# Shaping a nanobody against an alcohol dehydrogenase domain

The surface this nanobody covers is a largely hydrophobic patch of leucines, phenylalanines and prolines, interspersed with acidic residues and arginines. It belongs to an alcohol dehydrogenase catalytic domain-containing protein from Streptomyces mirabilis.

Target: MFSGKAWRVERFGTPREAVRLQDMTWEEPKPGQVLIRVRTAGTGFPDLLRATGRFPLLGDPPFGLGEEATGEVVAVPPGSRFAPGDRATRITGFLEGWGGYAQYTYLREVSAVRARPRP

Starting nanobody: QVQLVESGGGSVQAGGSLRLSCAASGSVTSDTPFGWYRQAPGKQRELVAAIYSEDQTGYADFVKGRFTISRDNAKNTVYLQMNSLKPEDTAVYYCKAVNPYRRTSSGYESYWGQGTQVTVSS

The predicted pose of the binder on its target:
Amino acid sequence: MFSGKAWRVERFGTPREAVRLQDMTWEEPKPGQVLIRVRTAGTGFPDLLRATGRFPLLGDPPFGLGEEATGEVVAVPPGSRFAPGDRATRITGFLEGWGGYAQYTYLREVSAVRARPRP
Amino acid sequence: QVQLVESGGGSVQAGGSLRLSCAASGSVTSDTPFGWYRQAPGKQRELVAAIYSEDQTGYADFVKGRFTISRDNAKNTVYLQMNSLKPEDTAVYYCKAVNPYRRTSSGYESYWGQGTQVTVSS
């Protein structure tokens, strides 16, 4: 179990009102998840629009923001093609409420790839 | 590409039931969000029910308790069970799917069916 902070939406509203920094915990990853310590996250205007309720089919609050992230793998489910210490990137479990604007997040294993270290 | 075909519409008396189906083909997965929308003549299209990743669901206030959305991932089909129908439910019902992994200038790539008519008589 890991603890840290994350930017989350508890209810729809203007981005200023809806997006709040919260304390969170991350449990051991389930099949299909890769738990990372986030180093960078993708930013985009659609993340802010999602906070306003403009995309109702992406799910109701509460949820985290940031649909892409890169970081160091800290835990994986049994049988994963990733291991702790790998650098991994791509799509977060944002439909399940896990966003990259956080100290930790879950990547979707099916989309995830190993990121190369930068020289 | 995603194609959506709605079926199951028709005419019923008030208090009756209908089950709508939305058969999806193409690039859909078990976590593809789907929604049922409806549009009555002269009104804006409005969300009725949604089914999200891990089969979480949401409903508009006006239909909670009477309608149930569900899906069968083996058949790539989404259903709307409509019970206790009222004349106010008369509309064309549309299925929508979203690809949340493909962003556009207006949001996310999305697909609509052609609609199925539901008519509820007094």

All structures and binding effects here are computed, not measured. Numbering runs sequentially along each chain and follows no antibody scheme. Each step mutates the incumbent, the best design so far.

## The CDR loops around target L57 and L95

Step 1. Binder S53, in CDR2, hydrogen-bonds to target E96. What's the binding outcome of S to D at position 53?

Prediction: A large reduction, with no reliable docked arrangement. Aspartate probably repels target E96, which already has binder D31 and E54 nearby. The starting design stays.

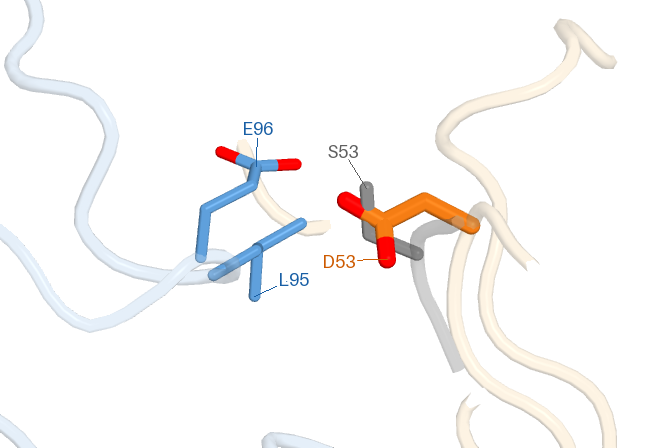
S to D at position 53 beside target L95 and E96, with the old side chain gray, the new one orange and target residues blue. Each close-up shows one of several predicted models, with close polar atoms joined by dashes; the text goes by what most predictions agree on, which may be fewer bonds.

Step 2. Binder P33 in CDR1 and V98 in CDR3 both rest against target L57. With P to W at position 33 and V to F at position 98, does the variant gain or lose affinity?

Prediction: It loses a great deal and is set aside. Its placement is uncertain. Two large rings may crowd the same leucine, though either mutation could be responsible.

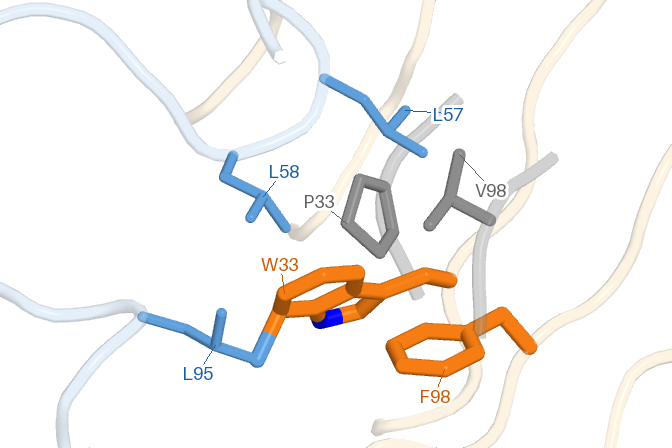
P to W at position 33 and V to F at position 98, with target L57, L58 and L95.

Step 3. Binder Y101, in CDR3, lies against target I91, F94 and R108 and hydrogen-bonds to that arginine. If we swap Y to L at position 101, does the binder hold on any differently?

Prediction: Yes, it loses much of its hold, and no convincing complex forms. Leucine is hydrophobic but probably cannot replace the broad, flat ring. Tyrosine stays.

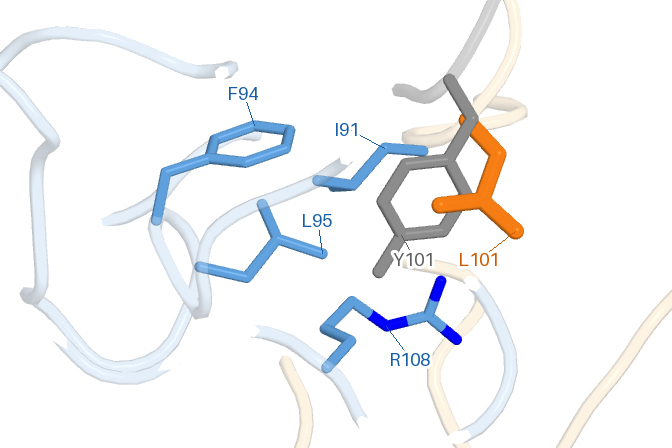
Y to L at position 101, with target I91, F94, L95 and R108.

Step 4. Back at the binder serine that hydrogen-bonds to target E96, what does S to I at position 53 do to binding?

Prediction: It strengthens binding, and this variant becomes the incumbent. Isoleucine sits against target L95 and E96. Covering nonpolar surface without adding negative charge seems to outweigh the lost hydrogen bond.

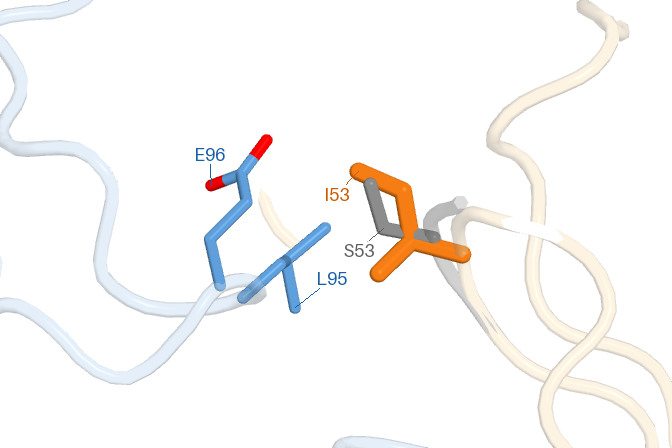
S to I at position 53, with target L95 and E96.

Step 5. Binder Y101 now touches target L95 as well as I91, F94 and R108. What's the binding outcome of Y to W at position 101?

Prediction: A steep reduction, leaving the binder without a dependable position. Aromatic character alone is apparently insufficient, and the double ring may be too large for this site. The incumbent stands.

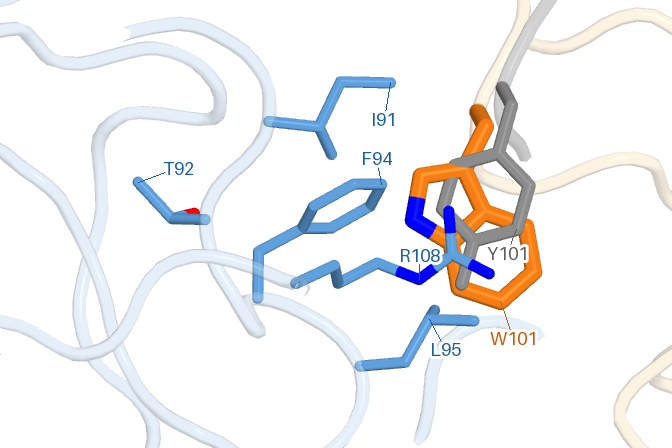
Y to W at position 101, with target I91, F94, L95 and R108.

## Around target F45, F55 and L57

Step 6. Binder S106, in CDR3, only grazes target L49 and F55. Does S to L at position 106 gain or lose affinity?

Prediction: Neither; affinity is about the same, and serine is retained. Leucine reaches target F45, so an added hydrophobic contact need not bring a benefit.

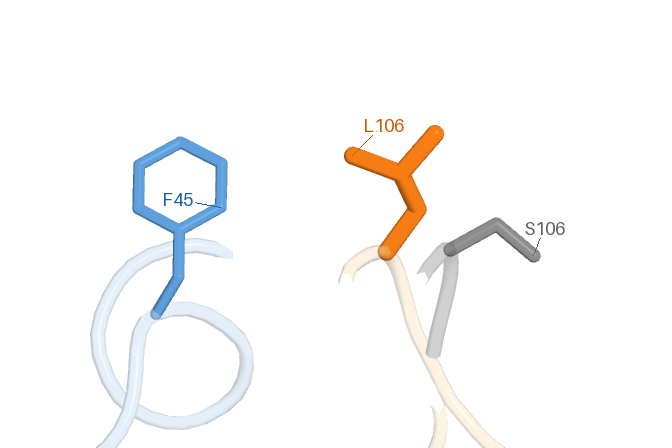
S to L at position 106, with target F45.

Step 7. Binder F34 in CDR1 and A50 in CDR2 each brush target L57. If we swap F to R at position 34 and A to P at position 50, does the binder hold on any differently?

Prediction: Yes, it holds on better, and both mutations carry forward. Each new residue still only skims target L57. Elsewhere, binder P33 gains target L58 and binder V98 gains target F55 and L58, while binder Y101 leaves target L95. The effect may be an indirect reseating of the loops, and neither mutation can be credited alone.

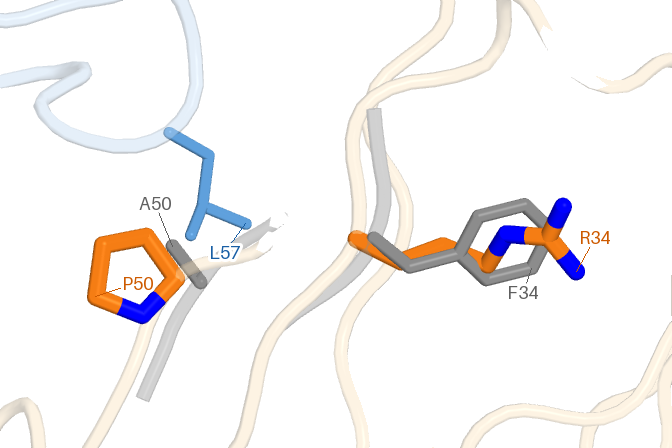
F to R at position 34 and A to P at position 50, with target L57.

Step 8. Binder R34 has a glancing contact with target L57, as does G107, in CDR3, with target P46, L49 and F55. What do R to F at position 34 and G to D at position 107 do to binding?

Prediction: They weaken it severely, giving no trustworthy complex, and both are dropped. Earlier designs dock with F34, so suspicion falls on aspartate, which would put charge and bulk beside nonpolar residues. This step does not separate the two.

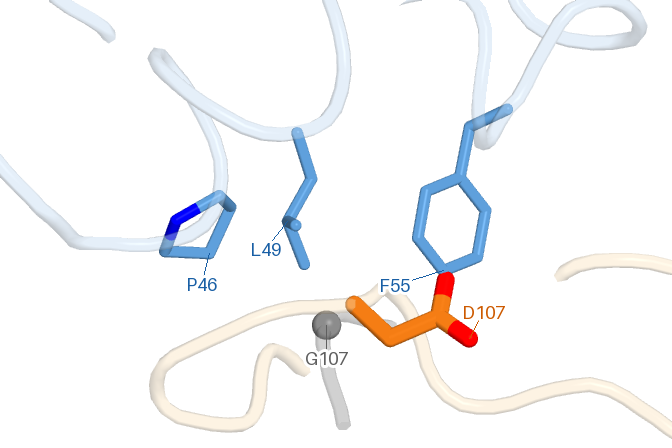
G to D at position 107, with target P46, L49 and F55.

Step 9. Binder P33 sits against target L57 and L58. What's the binding outcome of P to R at position 33?

Prediction: An improvement, giving a new incumbent. Arginine keeps both leucines and reaches target L95, plausibly using the hydrocarbon part of its long, flexible side chain. Binder D31 regains its original salt bridge with target R108, and binder P100 and Y101 pick up target L58 and L95 respectively. Binder I53, however, loses its contacts.

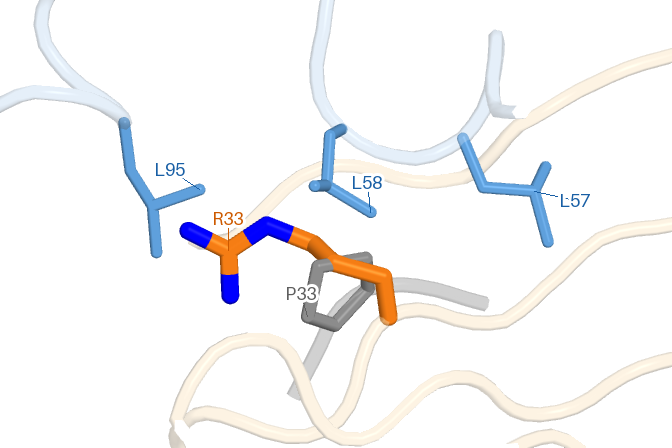
P to R at position 33, with target L57, L58 and L95.

## The binder's tyrosines

Step 10. Binder Y52, in CDR2, covers target L57 and G59. Binder Y108, in CDR3, nestles among target P46, R50, F55, L58 and E67, hydrogen-bonding to the glutamate. With Y to N at position 52 and Y to E at position 108, does the variant gain or lose affinity?

Prediction: It loses heavily, has no clear binding mode and is discarded. Removing two rings probably costs packing, and the new glutamate may repel target E67, but the contributions cannot be separated.

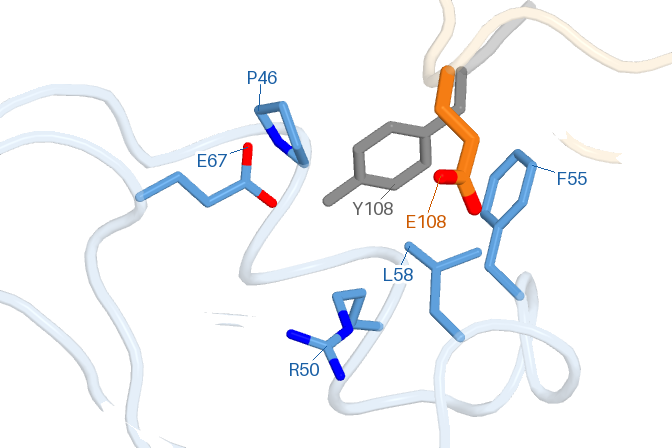
Y to E at position 108, with target P46, R50, F55, L58 and E67.

Step 11. If we swap only Y to Q at position 108, where the binder's ring meets that same cluster around target F55 and E67, does the binder hold on any differently?

Prediction: Yes, it holds on far less well, and its position becomes uncertain. Glutamine can form hydrogen bonds, but likely lacks the shape and nonpolar surface to fill this site. Tyrosine remains.

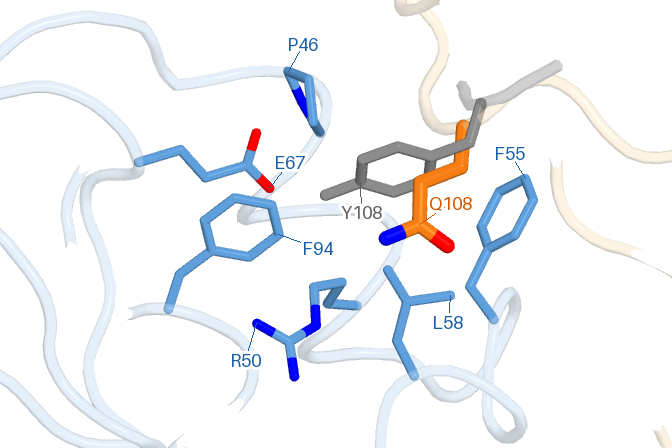
Y to Q at position 108, with target P46, R50, F55, L58 and E67.

Step 12. Starting again from that tyrosine and its hydrogen bond to target E67, what does Y to P at position 108 do to binding?

Prediction: It weakens binding, though less drastically than glutamine, and is not kept. Proline retains target F55 and L58 but gives up P46, R50 and E67. Binder R33, Y37 and V98 also lose target L58, L57 and F55 respectively. A small nonpolar ring seems to do only part of tyrosine's job.

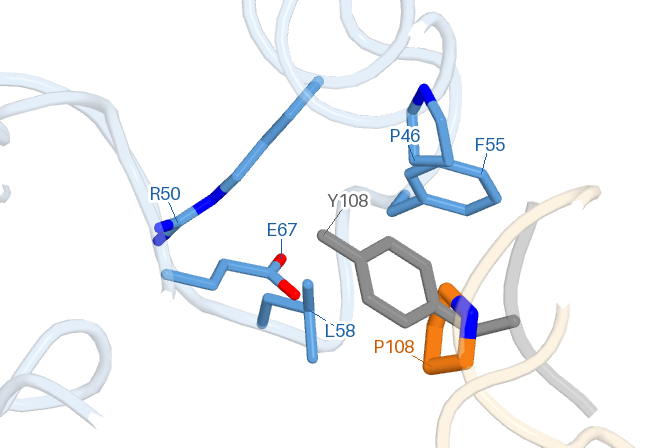
Y to P at position 108, with target P46, R50, F55, L58 and E67.

Step 13. Binder Y101 contacts target I91, F94, L95 and R108, with a hydrogen bond to the arginine. Does Y to F at position 101 gain or lose affinity?

Prediction: Neither; affinity is roughly conserved, and the incumbent keeps tyrosine. Phenylalanine has the same neighbors without the hydrogen bond. Meanwhile, target D60 gains a contact with binder Y52 and a hydrogen bond with binder T57. Taken with leucine and tryptophan, this suggests that ring shape matters more than the hydroxyl, although the new contacts could mask a small cost.

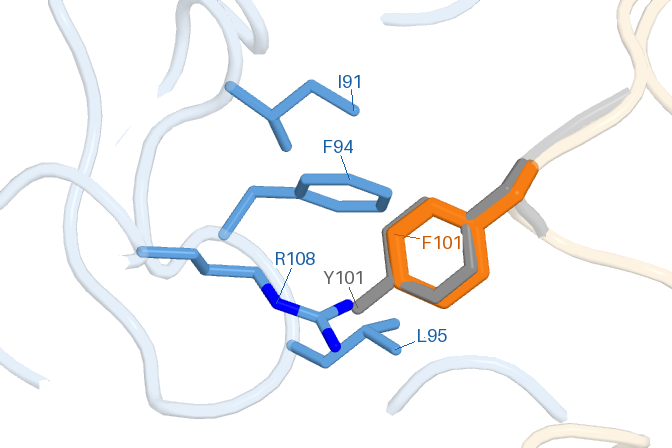
Y to F at position 101, with target I91, F94, L95 and R108.

## Facing the target's stretch from F55 to L58

Step 14. Binder G35, in CDR1, scarcely reaches target L57, while binder P50 now presses against it. What's the binding outcome of G to L at position 35 with P to S at position 50?

Prediction: A large reduction, with no credible docking, so neither is adopted. Leucine may overfill the space glycine leaves, serine may sacrifice nonpolar contact, or both may happen.

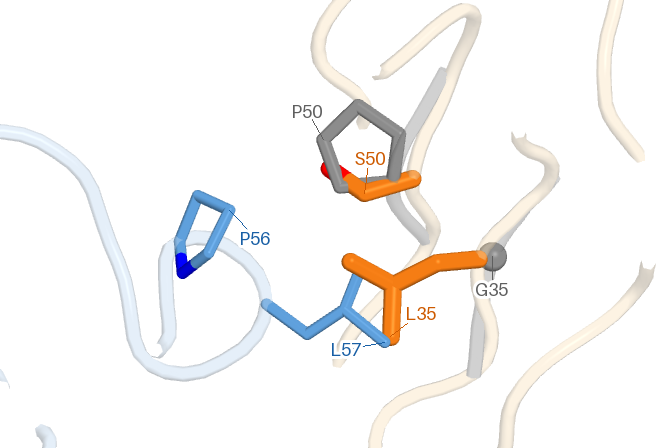
G to L at position 35 and P to S at position 50, with target P56 and L57.

Step 15. Binder R33 spans target L57, L58 and L95, whereas binder I53 has no lasting contact with the target. If we swap R to P at position 33 and I to S at position 53, restoring the starting residues, does the binder hold on any differently?

Prediction: Yes, it loses hold, and the incumbent stays. Proline touches target L57 and L58 but not L95, and the salt bridge from binder D31 to target R108 disappears. Serine, like isoleucine, makes no consistent contact. Given step 9, position 33 is the likelier cause.

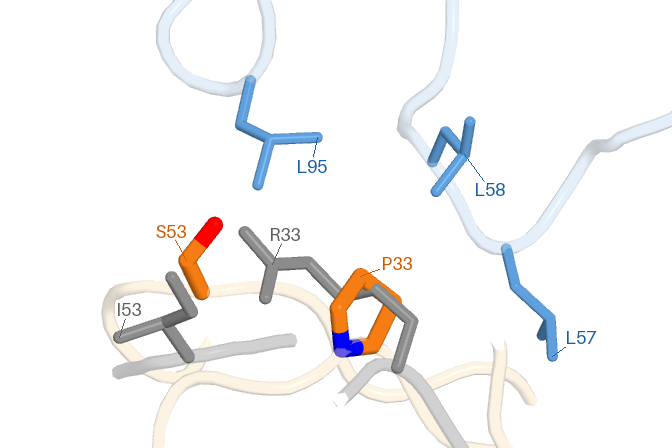
R to P at position 33 and I to S at position 53, with target L57, L58 and L95.

Step 16. Binder S106 lightly meets target F45, L49 and F55, and binder Y108 occupies its site among target P46, R50, F55, L58 and E67. What do S to W at position 106 and Y to T at position 108 do to binding?

Prediction: They weaken it greatly, leave the complex ill-defined and are rejected. Steps 11 and 12 suggest that losing tyrosine could suffice, so tryptophan's own effect is unknown.

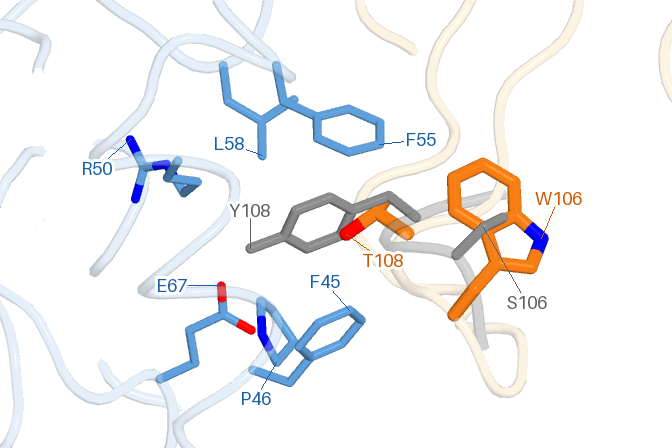
S to W at position 106 and Y to T at position 108, with target F45, P46, R50, F55, L58 and E67.

Step 17. Binder P50 leans on target L57. Does P to G at position 50 gain or lose affinity compared with the incumbent?

Prediction: It loses affinity sharply, with no settled placement, so proline stays. Glycine has no side chain to offer target L57 and allows more backbone motion, which may loosen the base of CDR2.

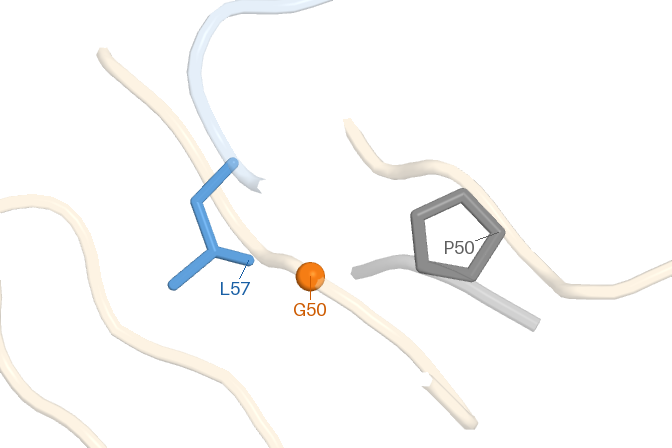
P to G at position 50, with target L57.

## The whole interface

The best design is the incumbent from step 9. It carries P to R at position 33, F to R at position 34, A to P at position 50 and S to I at position 53. It is predicted to bind far better than the start, with a confidently modelled interface.

Final nanobody: QVQLVESGGGSVQAGGSLRLSCAASGSVTSDTRRGWYRQAPGKQRELVAPIYIEDQTGYADFVKGRFTISRDNAKNTVYLQMNSLKPEDTAVYYCKAVNPYRRTSSGYESYWGQGTQVTVSS

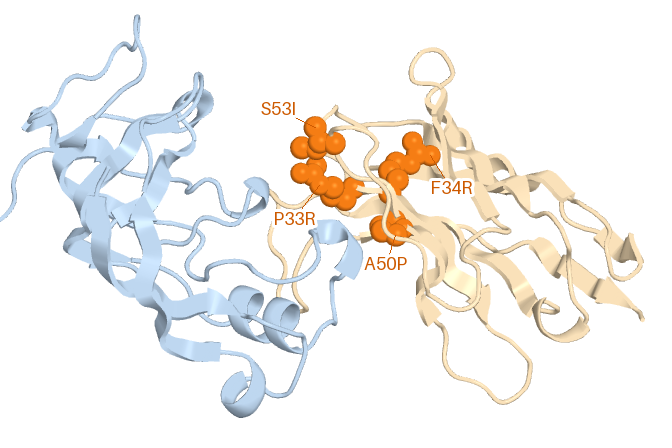
The final complex, with the target pale blue, the binder pale orange and side chains that differ from the start as orange spheres.

Against this target, the predictions favor two aromatic anchors in CDR3. Binder position 101 suits tyrosine or phenylalanine against target I91, F94, L95 and R108. Binder position 108 suits tyrosine, which combines packing around target F55 and L58 with a hydrogen bond to E67.

They also favor close coverage of the target's leucines: a long arginine at binder position 33, and a compact proline at position 50, whose benefit is seen only together with R34. Binder Y37, Y52, K96, V98 and P100 complete that cover. Modelled salt bridges join binder D31 to target R108 and binder R103 to target E67 and E68, though no step mutates either residue.

The predictions argue against aspartate at binder position 53 beside target E96, glycine at position 50, leucine or tryptophan at position 101, and removing the aromatic ring at position 108. Larger side chains at positions 35, 98 and 107 also deserve caution, though that evidence comes only from paired mutations.